The target is the epsilon chain of a bacterial ATP synthase, and the starting design is a 72-residue minibinder with two helices joined by a loop. All structures are models, and every gain, loss or neutral effect described here is a computational estimate rather than a measurement.

Target sequence: MKLQILTPKKVVLEEEIESITAPAKDGEITVLAHHTPLFTLLKEGIVKIKHDAKETFLSIGSGYLETDGKKVYLLVSSAYHQDEIDESELTKAHEEAKKKVKEAPTDKERHEAMATLRKSLIDIKLLQKVKKTKRSI

Starting design: HESFEEELEDLEENIEMLRQVLKELRKIRKRIEKIDGEGRDEALEIIDKFIEQAEIYIAYAEEEVAFFKLLQ

A model of the two together, with the target as the first chain:
């Protein structure tokens, strides 16, 4: 089943999925492949996307869900991937640590910056190992 | 010299992406128009608001391009 998530600014996601669980106006719904045609309003909340036994979570604003059983469209005011937020912060910390190493004025400050740089690399590697395989999102 | 050439290129690419989004939103609106049932009018309100927002983003990006072109 093909999923497309849109905001007014961009296509957030375009993936093949097994199921999507979304916060509909009247309660949480789960859409599977070959679902009868459906449209519903969405409220703010967490969307769960399942593919190949992996679960991915997005935070969404209010919007609209439509499906014909082969494709699912989500139109939401905002959407962001939980892992992208966490990975973005680690990447930012890593780049800042690299800058501090380059700009350190003394050997003492450089040694401290090197330790921070090593920790940022360890944290990024750990996050990537938790993912196990490349996510489709 | 002027570093605005990269900014202009990025802005033009962003406009093209926004236009593609707007095209998809208009396709979705046509499907909603054909729905028979409860919630159709609410869905039309939502899609029309999204289309309006996408048009505003495009207009803003076009004005940004015009501004930087005047600075060159």
């Amino acid at each position: 089943m093909k999923l497309q998530i849109l905001t007014p600014k961009k296509v957030v996601l375009e993936e093949e999925i097994e199921s999507i669980t979304a916060p509909a106006k009247d309660g949480e719904i789960t859409v599977l492949a070959h679902h009868t045609p459906l449209f519903t309003l969405l409220k703010e909340g967490i969307v769960k996307i399942k593919h190949d036994a992996k679960e991915t979570f997005l935070s969404i604003g209010s919007g609209y869900l439509e499906t014909d059983g082969k494709k699912v469209y989500l139109l939401v005011s905002s959407a962001y991937h939980q892992d992208e937020i966490d990975e973005s912060e680690l990447t930012k910390a890593h780049e800042e640590a690299k800058k501090k190493v380059k700009e350190a004025p003394t050997d003492k400050e450089r040694h401290e910056a090197m330790a921070t740089l090593r920790k940022s690399l360890i944290d990024i590697k750990l996050l990537q190992k938790v993912k196990k395989t490349k996510r489709s999102i | 010299h002027e570093s605005f050439e990269e900014e202009l290129e990025d802005l033009e690419e962003n406009i093209e992406m926004l236009r593609q989004v707007l095209k998809e939103l208009r396709k979705i609106r046509k499907r909603i128009e054909k729905i028979d049932g409860e919630g159709r009018d609410e869905a039309l309100e939502i899609i029309d608001k999204f289309i309006e927002q996408a048009e505003i983003y495009i207009a803003y990006a076009e004005e940004e391009v015009a501004f930087f072109k005047l600075l060159q």

The binder lies across several target strands and adjoining loops. On helix 1, L18 and V21 meet the target's P8–K10 turn, L25, I28 and I32 cover target L75 and Y64, and R31 forms a salt bridge with target E66. Loop residue I35 rests on target F39. On helix 2, E42 pairs with target K25 and joins I46 against target L41. Binder F50 sits among target P8, L75, V76 and S77, while Q53 and Y57 also reach that proline.

All substitutions are in the binder. Each mutant is built on and compared with the reference, the best design up to that point.

## Mutant 1

R31->Y with I35->G is predicted to be damaging. Tyrosine cannot reproduce the helix 1 salt bridge to target E66, and glycine removes the loop side chain that covers target F39. Either loss could matter, but the mutant has no reliable placement on the target. The starting design remains the reference.

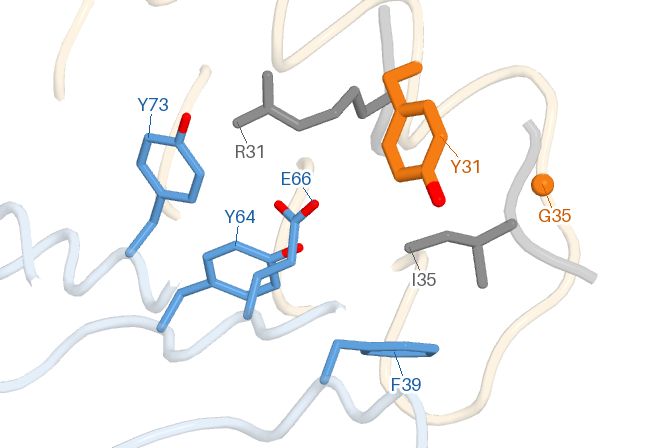
R31->Y and I35->G laid onto the earlier pose near target F39, Y64 and E66, with old side chains gray, new ones orange and target residues blue. Dashes in these pictures mark polar contacts in a single prediction; the text follows the consensus of the predictions, so the two can differ.

## Mutant 2

The combination of V21->Y, I46->W and F50->T underperforms in silico and is set aside. Bulky rings replace the aliphatic groups facing target P8, K10 and L41, while threonine supplies little of the surface that F50 presents to target L75. Crowding and lost packing are both plausible, though the pose is too uncertain to tell.

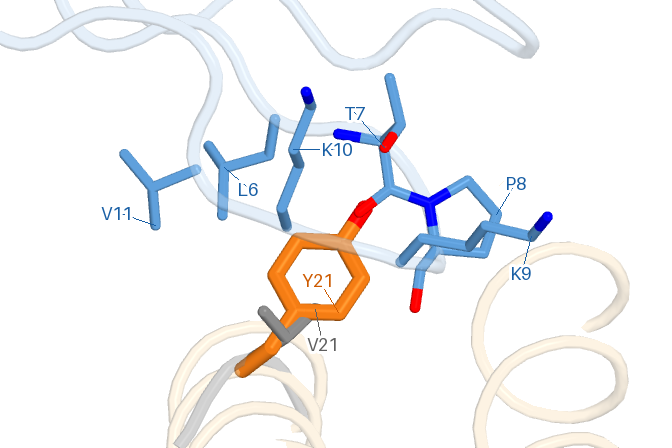
V21->Y laid onto the earlier pose beside target residues L6 to V11.

## Mutant 3

R40->N and E42->L, both on helix 2, are together predicted to be damaging and are not kept. Binder R40 has no persistent target contact, whereas E42 pairs with target K25 and lies against L41. Losing that charge pair is the more obvious explanation, but no dependable model of the complex emerges.

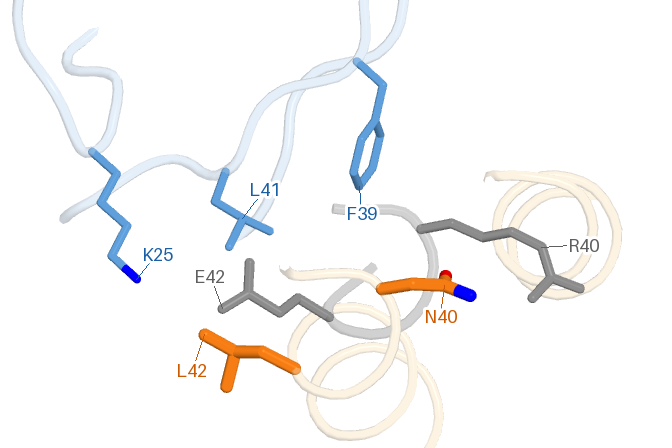
E42->L and R40->N with target K25, F39 and L41.

## Mutant 4

With G39->F and A54->V, the design underperforms in silico, leaving the reference unchanged. The binder's loop glycine only grazes target F39, and A54 on helix 2 only grazes target P8. The larger residues may strain the loop or crowd the proline; their own contacts cannot be assigned with confidence.

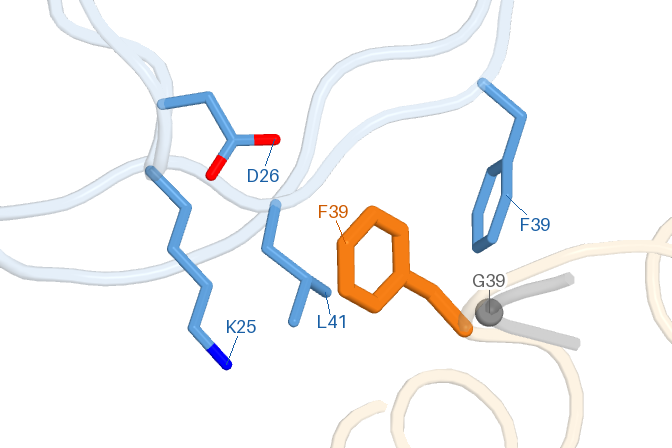
Binder G39->F near target K25, D26, F39 and L41.

## Mutant 5

Pairing I35->V with F50->W is predicted to be damaging, and neither is retained. Valine shortens the side chain on target F39, and tryptophan enlarges the ring between target P8 and L75–S77. That space may be too tight for an indole, although the binder's position is unresolved.

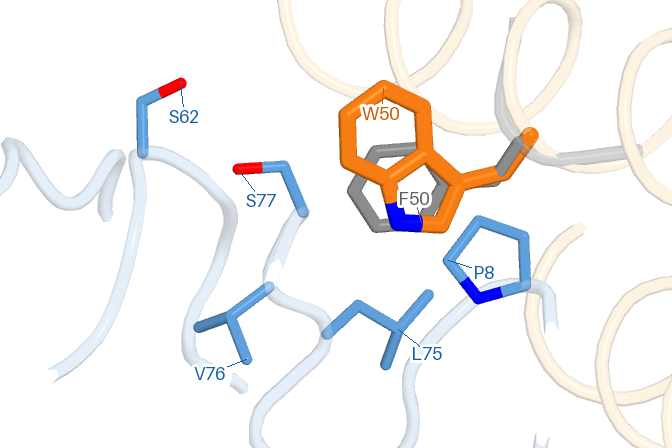
F50->W laid onto the earlier pose among target P8, S62, L75, V76 and S77.

## Mutant 6

Q20->Y with V21->I outperforms in silico and becomes the reference. On helix 1, Q20 has no lasting contact, but tyrosine hydrogen-bonds to target Q4 and lies against V11. Isoleucine keeps the valine's contacts with target P8 and K10 and also reaches V11. Both appear to extend coverage of this hairpin, so the credit cannot be divided.

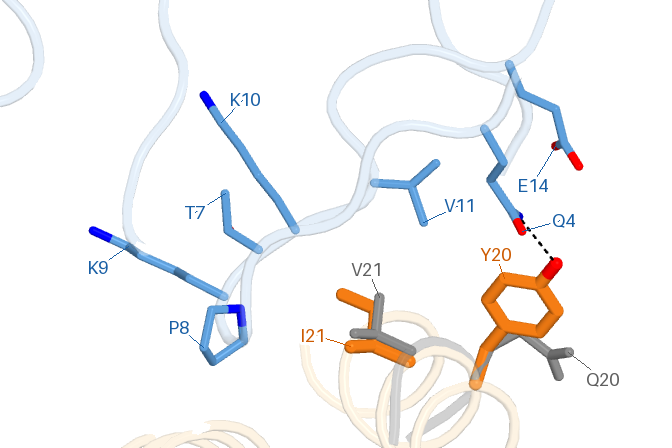
Q20->Y and V21->I near target Q4, P8, K10 and V11, with the old binder laid onto the new pose.

## Mutant 7

F4->W and E6->K are predicted to be tolerated, with no gain to carry forward. Early in helix 1, the reference's F4 touches target R118 and L121, and E6 forms a salt bridge with target K125. Neither replacement holds a contact, which suggests that these interactions outside the main site contribute little.

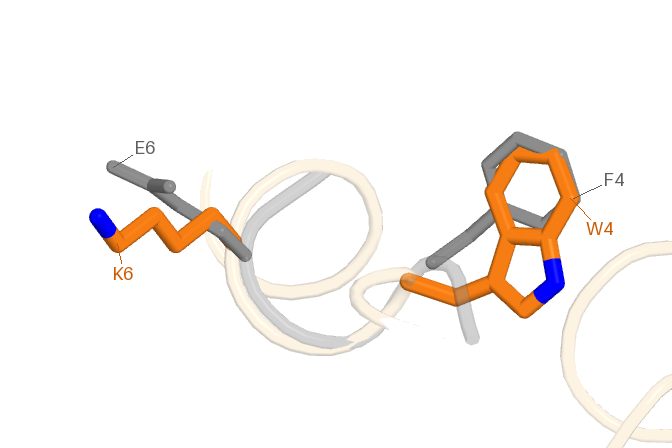
F4->W and E6->K, with the old binder laid onto the new pose and no target residue close enough to be drawn.

## Mutant 8

Combining M17->V, I21->M and E64->K is predicted to be severely damaging, and the reference stands. Binder M17 and I21 both lie against target K10, with I21 also covering P8 and V11. On helix 2, E64 hydrogen-bonds to target H94 and pairs with K98, though it sits near the like-charged E95. Altered hairpin packing or the charge reversal could be responsible; no trustworthy pose is available to separate them.

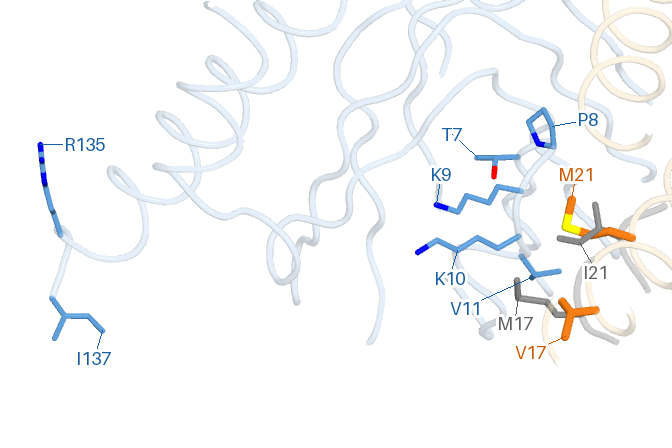
I21->M and M17->V with target T7 to V11, R135 and I137.

## Mutant 9

E2->D with I32->L performs about as well as the reference in silico and is not adopted. Neither acidic residue at position 2 engages the target. On helix 1, leucine meets target Y64 as isoleucine does, so either aliphatic shape seems adequate against this ring.

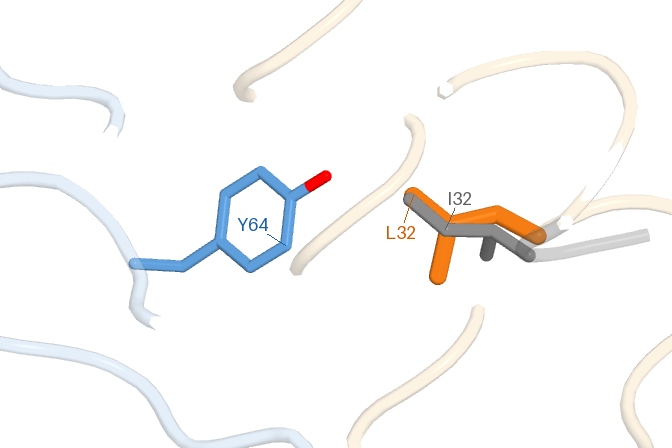
I32->L beside target Y64.

## Mutant 10

The I21->L, Q53->F mutant underperforms by a wide margin in silico and is discarded. Both original residues contact target P8, from opposite helices. Leucine branches differently from isoleucine and may fit the hairpin poorly, while phenylalanine puts a rigid ring where a flexible amide sits. Both explanations are tentative because the mutant does not dock consistently.

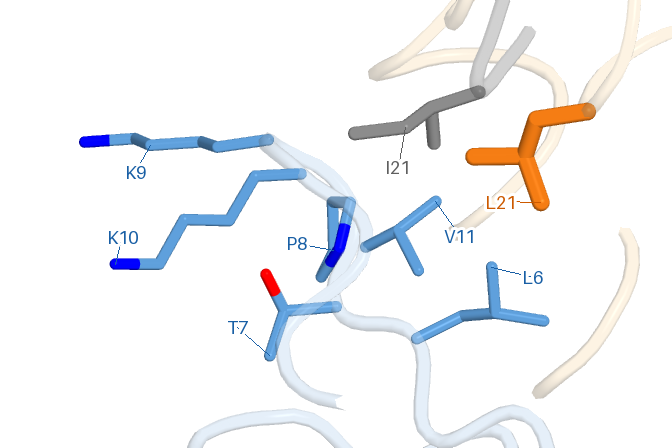
I21->L beside target residues L6 to V11.

## Mutant 11

D10->Q together with I35->V is predicted to be tolerated, and the reference stays. On helix 1, glutamine loses only a glancing contact with target K125. Valine still rests on target F39, which points to F50->W as the likelier liability in mutant 5, although the backgrounds differ.

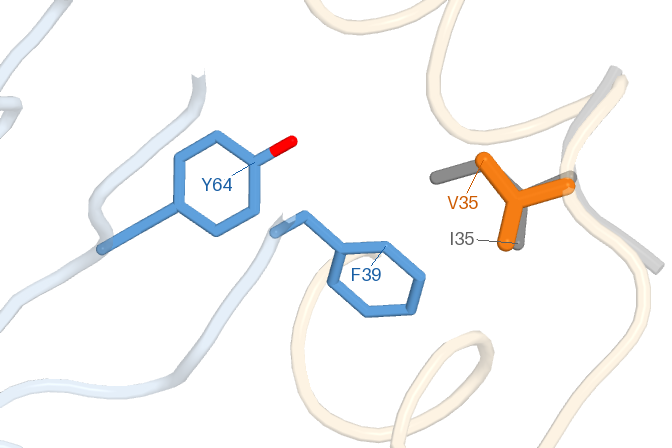
I35->V near target F39 and Y64.

## Mutant 12

E24->K with F50->N underperforms in silico and is dropped. Binder E24, on helix 1, only brushes target L6 and Y73, whereas F50 is closely packed with target P8 and L75–S77. A small polar amide probably suits that largely nonpolar site poorly, but the pose is uncertain and the charge reversal may contribute.

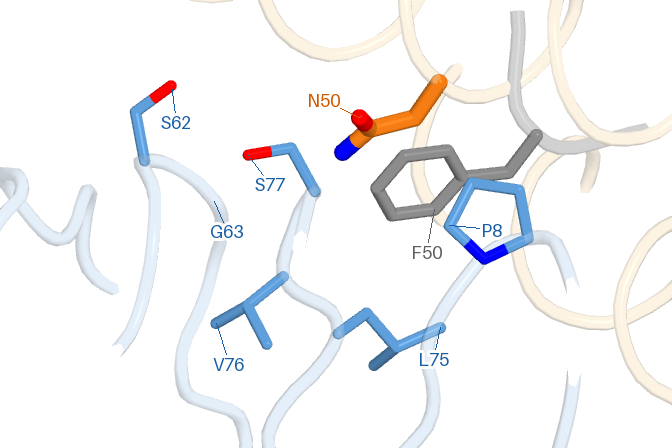
F50->N among target P8, S62, G63, L75, V76 and S77.

## Mutant 13

Introducing M17->H and R31->L is predicted to be strongly damaging, so neither is kept. Histidine replaces a flexible chain lying along target K10, and leucine cannot pair with target E66. As in mutant 1, removal of R31 coincides with an unreliable pose, consistent with a useful salt bridge, though neither mutant isolates it.

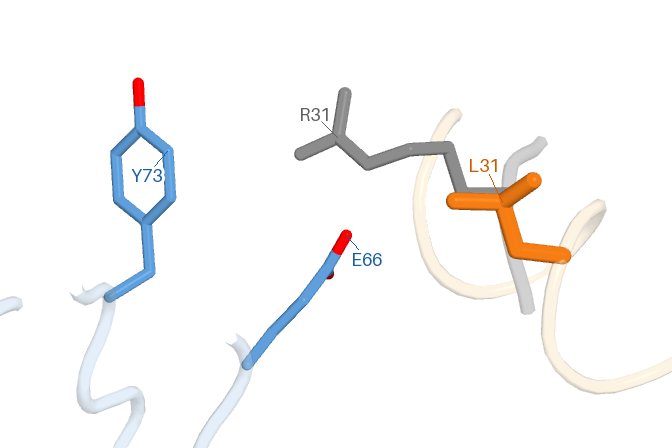
R31->L near target E66 and Y73.

## Mutant 14

E2->L with I28->H is predicted to be advantageous, giving a new reference. Position 2 remains free of steady contacts. On helix 1, histidine keeps the isoleucine's contacts with target Y73 and L75 but leaves Y64. Elsewhere, binder E24 settles against target L6 and I46 reaches target G63, while M17 and L25 lose their packing on target K10 and L75, respectively. The helices may be shifting slightly, but these exchanges do not clearly explain the gain.

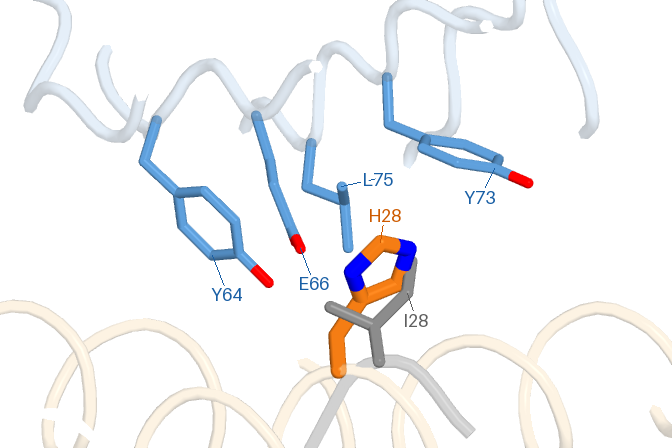
I28->H with target Y64, E66, Y73 and L75.

## Mutant 15

Together, H28->M, I32->K and F50->H underperform in silico and are not carried forward. Methionine retains target Y73 but loses L75. Lysine leaves target Y64 to pair with E66, apparently displacing binder R31. Histidine at position 50 hydrogen-bonds to the target V76 backbone and touches T7, P8 and L75, but loses S77.

Binder L25 regains target L75, and I46 and I47 reach target Y64, yet E24 and I35 lose their hold on target L6 and F39. The new polar interactions seem not to repay the lost ones and the disturbed packing.

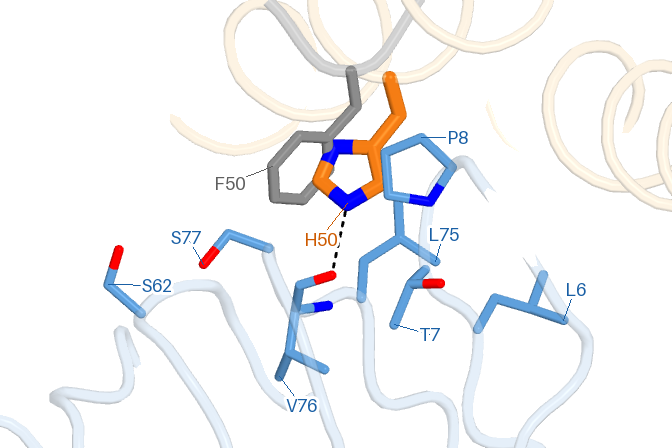
F50->H among target L6, T7, P8, S62, L75, V76 and S77.

## Mutant 16

L25->F with F68->V outperforms in silico and takes over as the reference. Binder L25 now barely reaches target L75, whereas phenylalanine spans L6, T7, P8 and L75, apparently filling a nonpolar gap beneath helix 1. Binder M17 also returns to target K10, and H28 hydrogen-bonds to target Y64. Position 68 on helix 2 has no steady contact in either form, making F25 the likelier source of the gain.

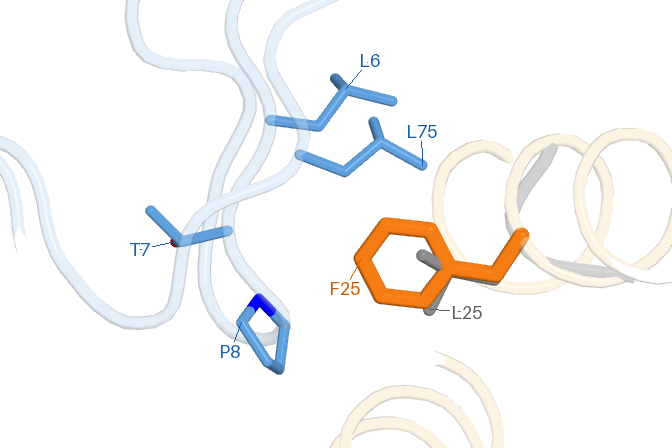
L25->F against target L6, T7, P8 and L75.

## Mutant 17

I21->V and E24->D are jointly predicted to be highly damaging and are rejected. Each shortens a helix 1 side chain by one carbon. Valine keeps target P8 and K10 but no longer reaches V11, and aspartate only skims target Q4 and L6, where glutamate lies firmly against L6. The bond from binder H28 to target Y64 also disappears. Side-chain reach appears important here, although the two effects are not separated.

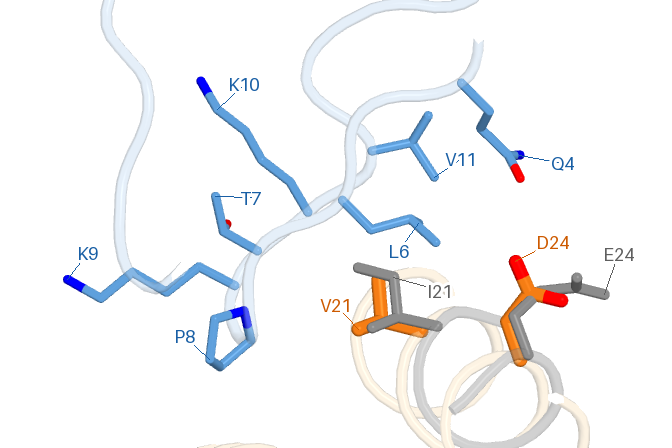
I21->V and E24->D near target Q4, L6, P8, K10 and V11.

## Mutant 18

The set M17->E, I32->L and A43->F is predicted to be advantageous and becomes the reference. Glutamate keeps the contact with target K10 and adds a hydrogen bond to the V11 backbone. Leucine now touches target F39 as well as Y64. On helix 2, A43 meets only target F39, while phenylalanine extends across F39, T40, L41 and Y64.

Binder I46 and I47 also close onto target Y64, although H28 loses its hydrogen bond there. A fuller hydrophobic cluster plausibly helps. Since I32->L is neutral in mutant 9, F43 and E17 are the stronger candidates, but neither is tested alone.

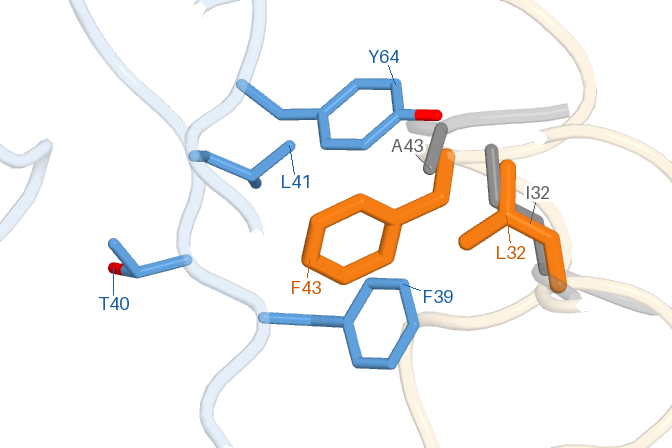
A43->F and I32->L with target F39, T40, L41 and Y64.

## The resulting design

Mutant 18 is the best design overall, with a confidently modelled interface, and it far outperforms the start in silico. It carries E2->L, M17->E, Q20->Y, V21->I, L25->F, I28->H, I32->L, A43->F and F68->V.

Final design: HLSFEEELEDLEENIEELRYILKEFRKHRKRLEKIDGEGRDEFLEIIDKFIEQAEIYIAYAEEEVAFVKLLQ

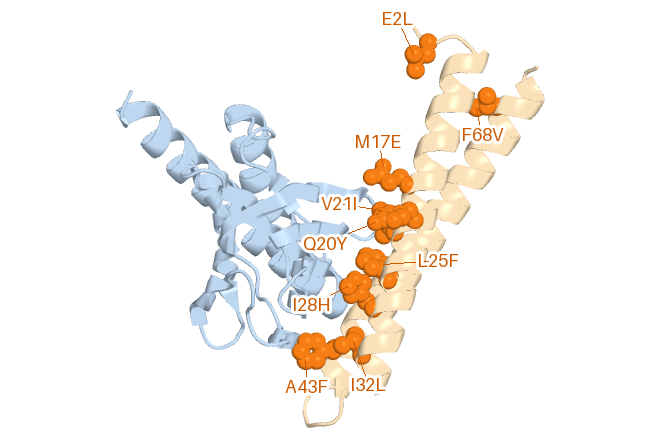
The final complex, with the target pale blue, the binder pale orange and side chains that differ from the start as orange spheres.

## What the predictions favor

The predictions favor close nonpolar coverage of two neighboring target patches. Around target P8 and L75, the preferred binder residues are I21, F25 and F50, flanked by L18, Q53 and Y57. Around target F39, L41 and Y64, they are an aromatic F43 and aliphatic side chains at 32, 35, 46 and 47, with valine tolerated at 35.

At the rim, the favored design has Y20 bonding to target Q4, E17 bonding to the target V11 backbone and E24 reaching target L6. Binder H28 covers target Y73 and L75 and hydrogen-bonds to E66, while R31 and E42 supply charges complementary to target E66 and K25.

The models argue against replacing F50 with a polar or larger residue, exchanging I21, shortening E24, removing either salt bridge or placing a competing lysine at 32. These cautions come from combined substitutions, so each is provisional. Contacts made by the start of helix 1 appear dispensable.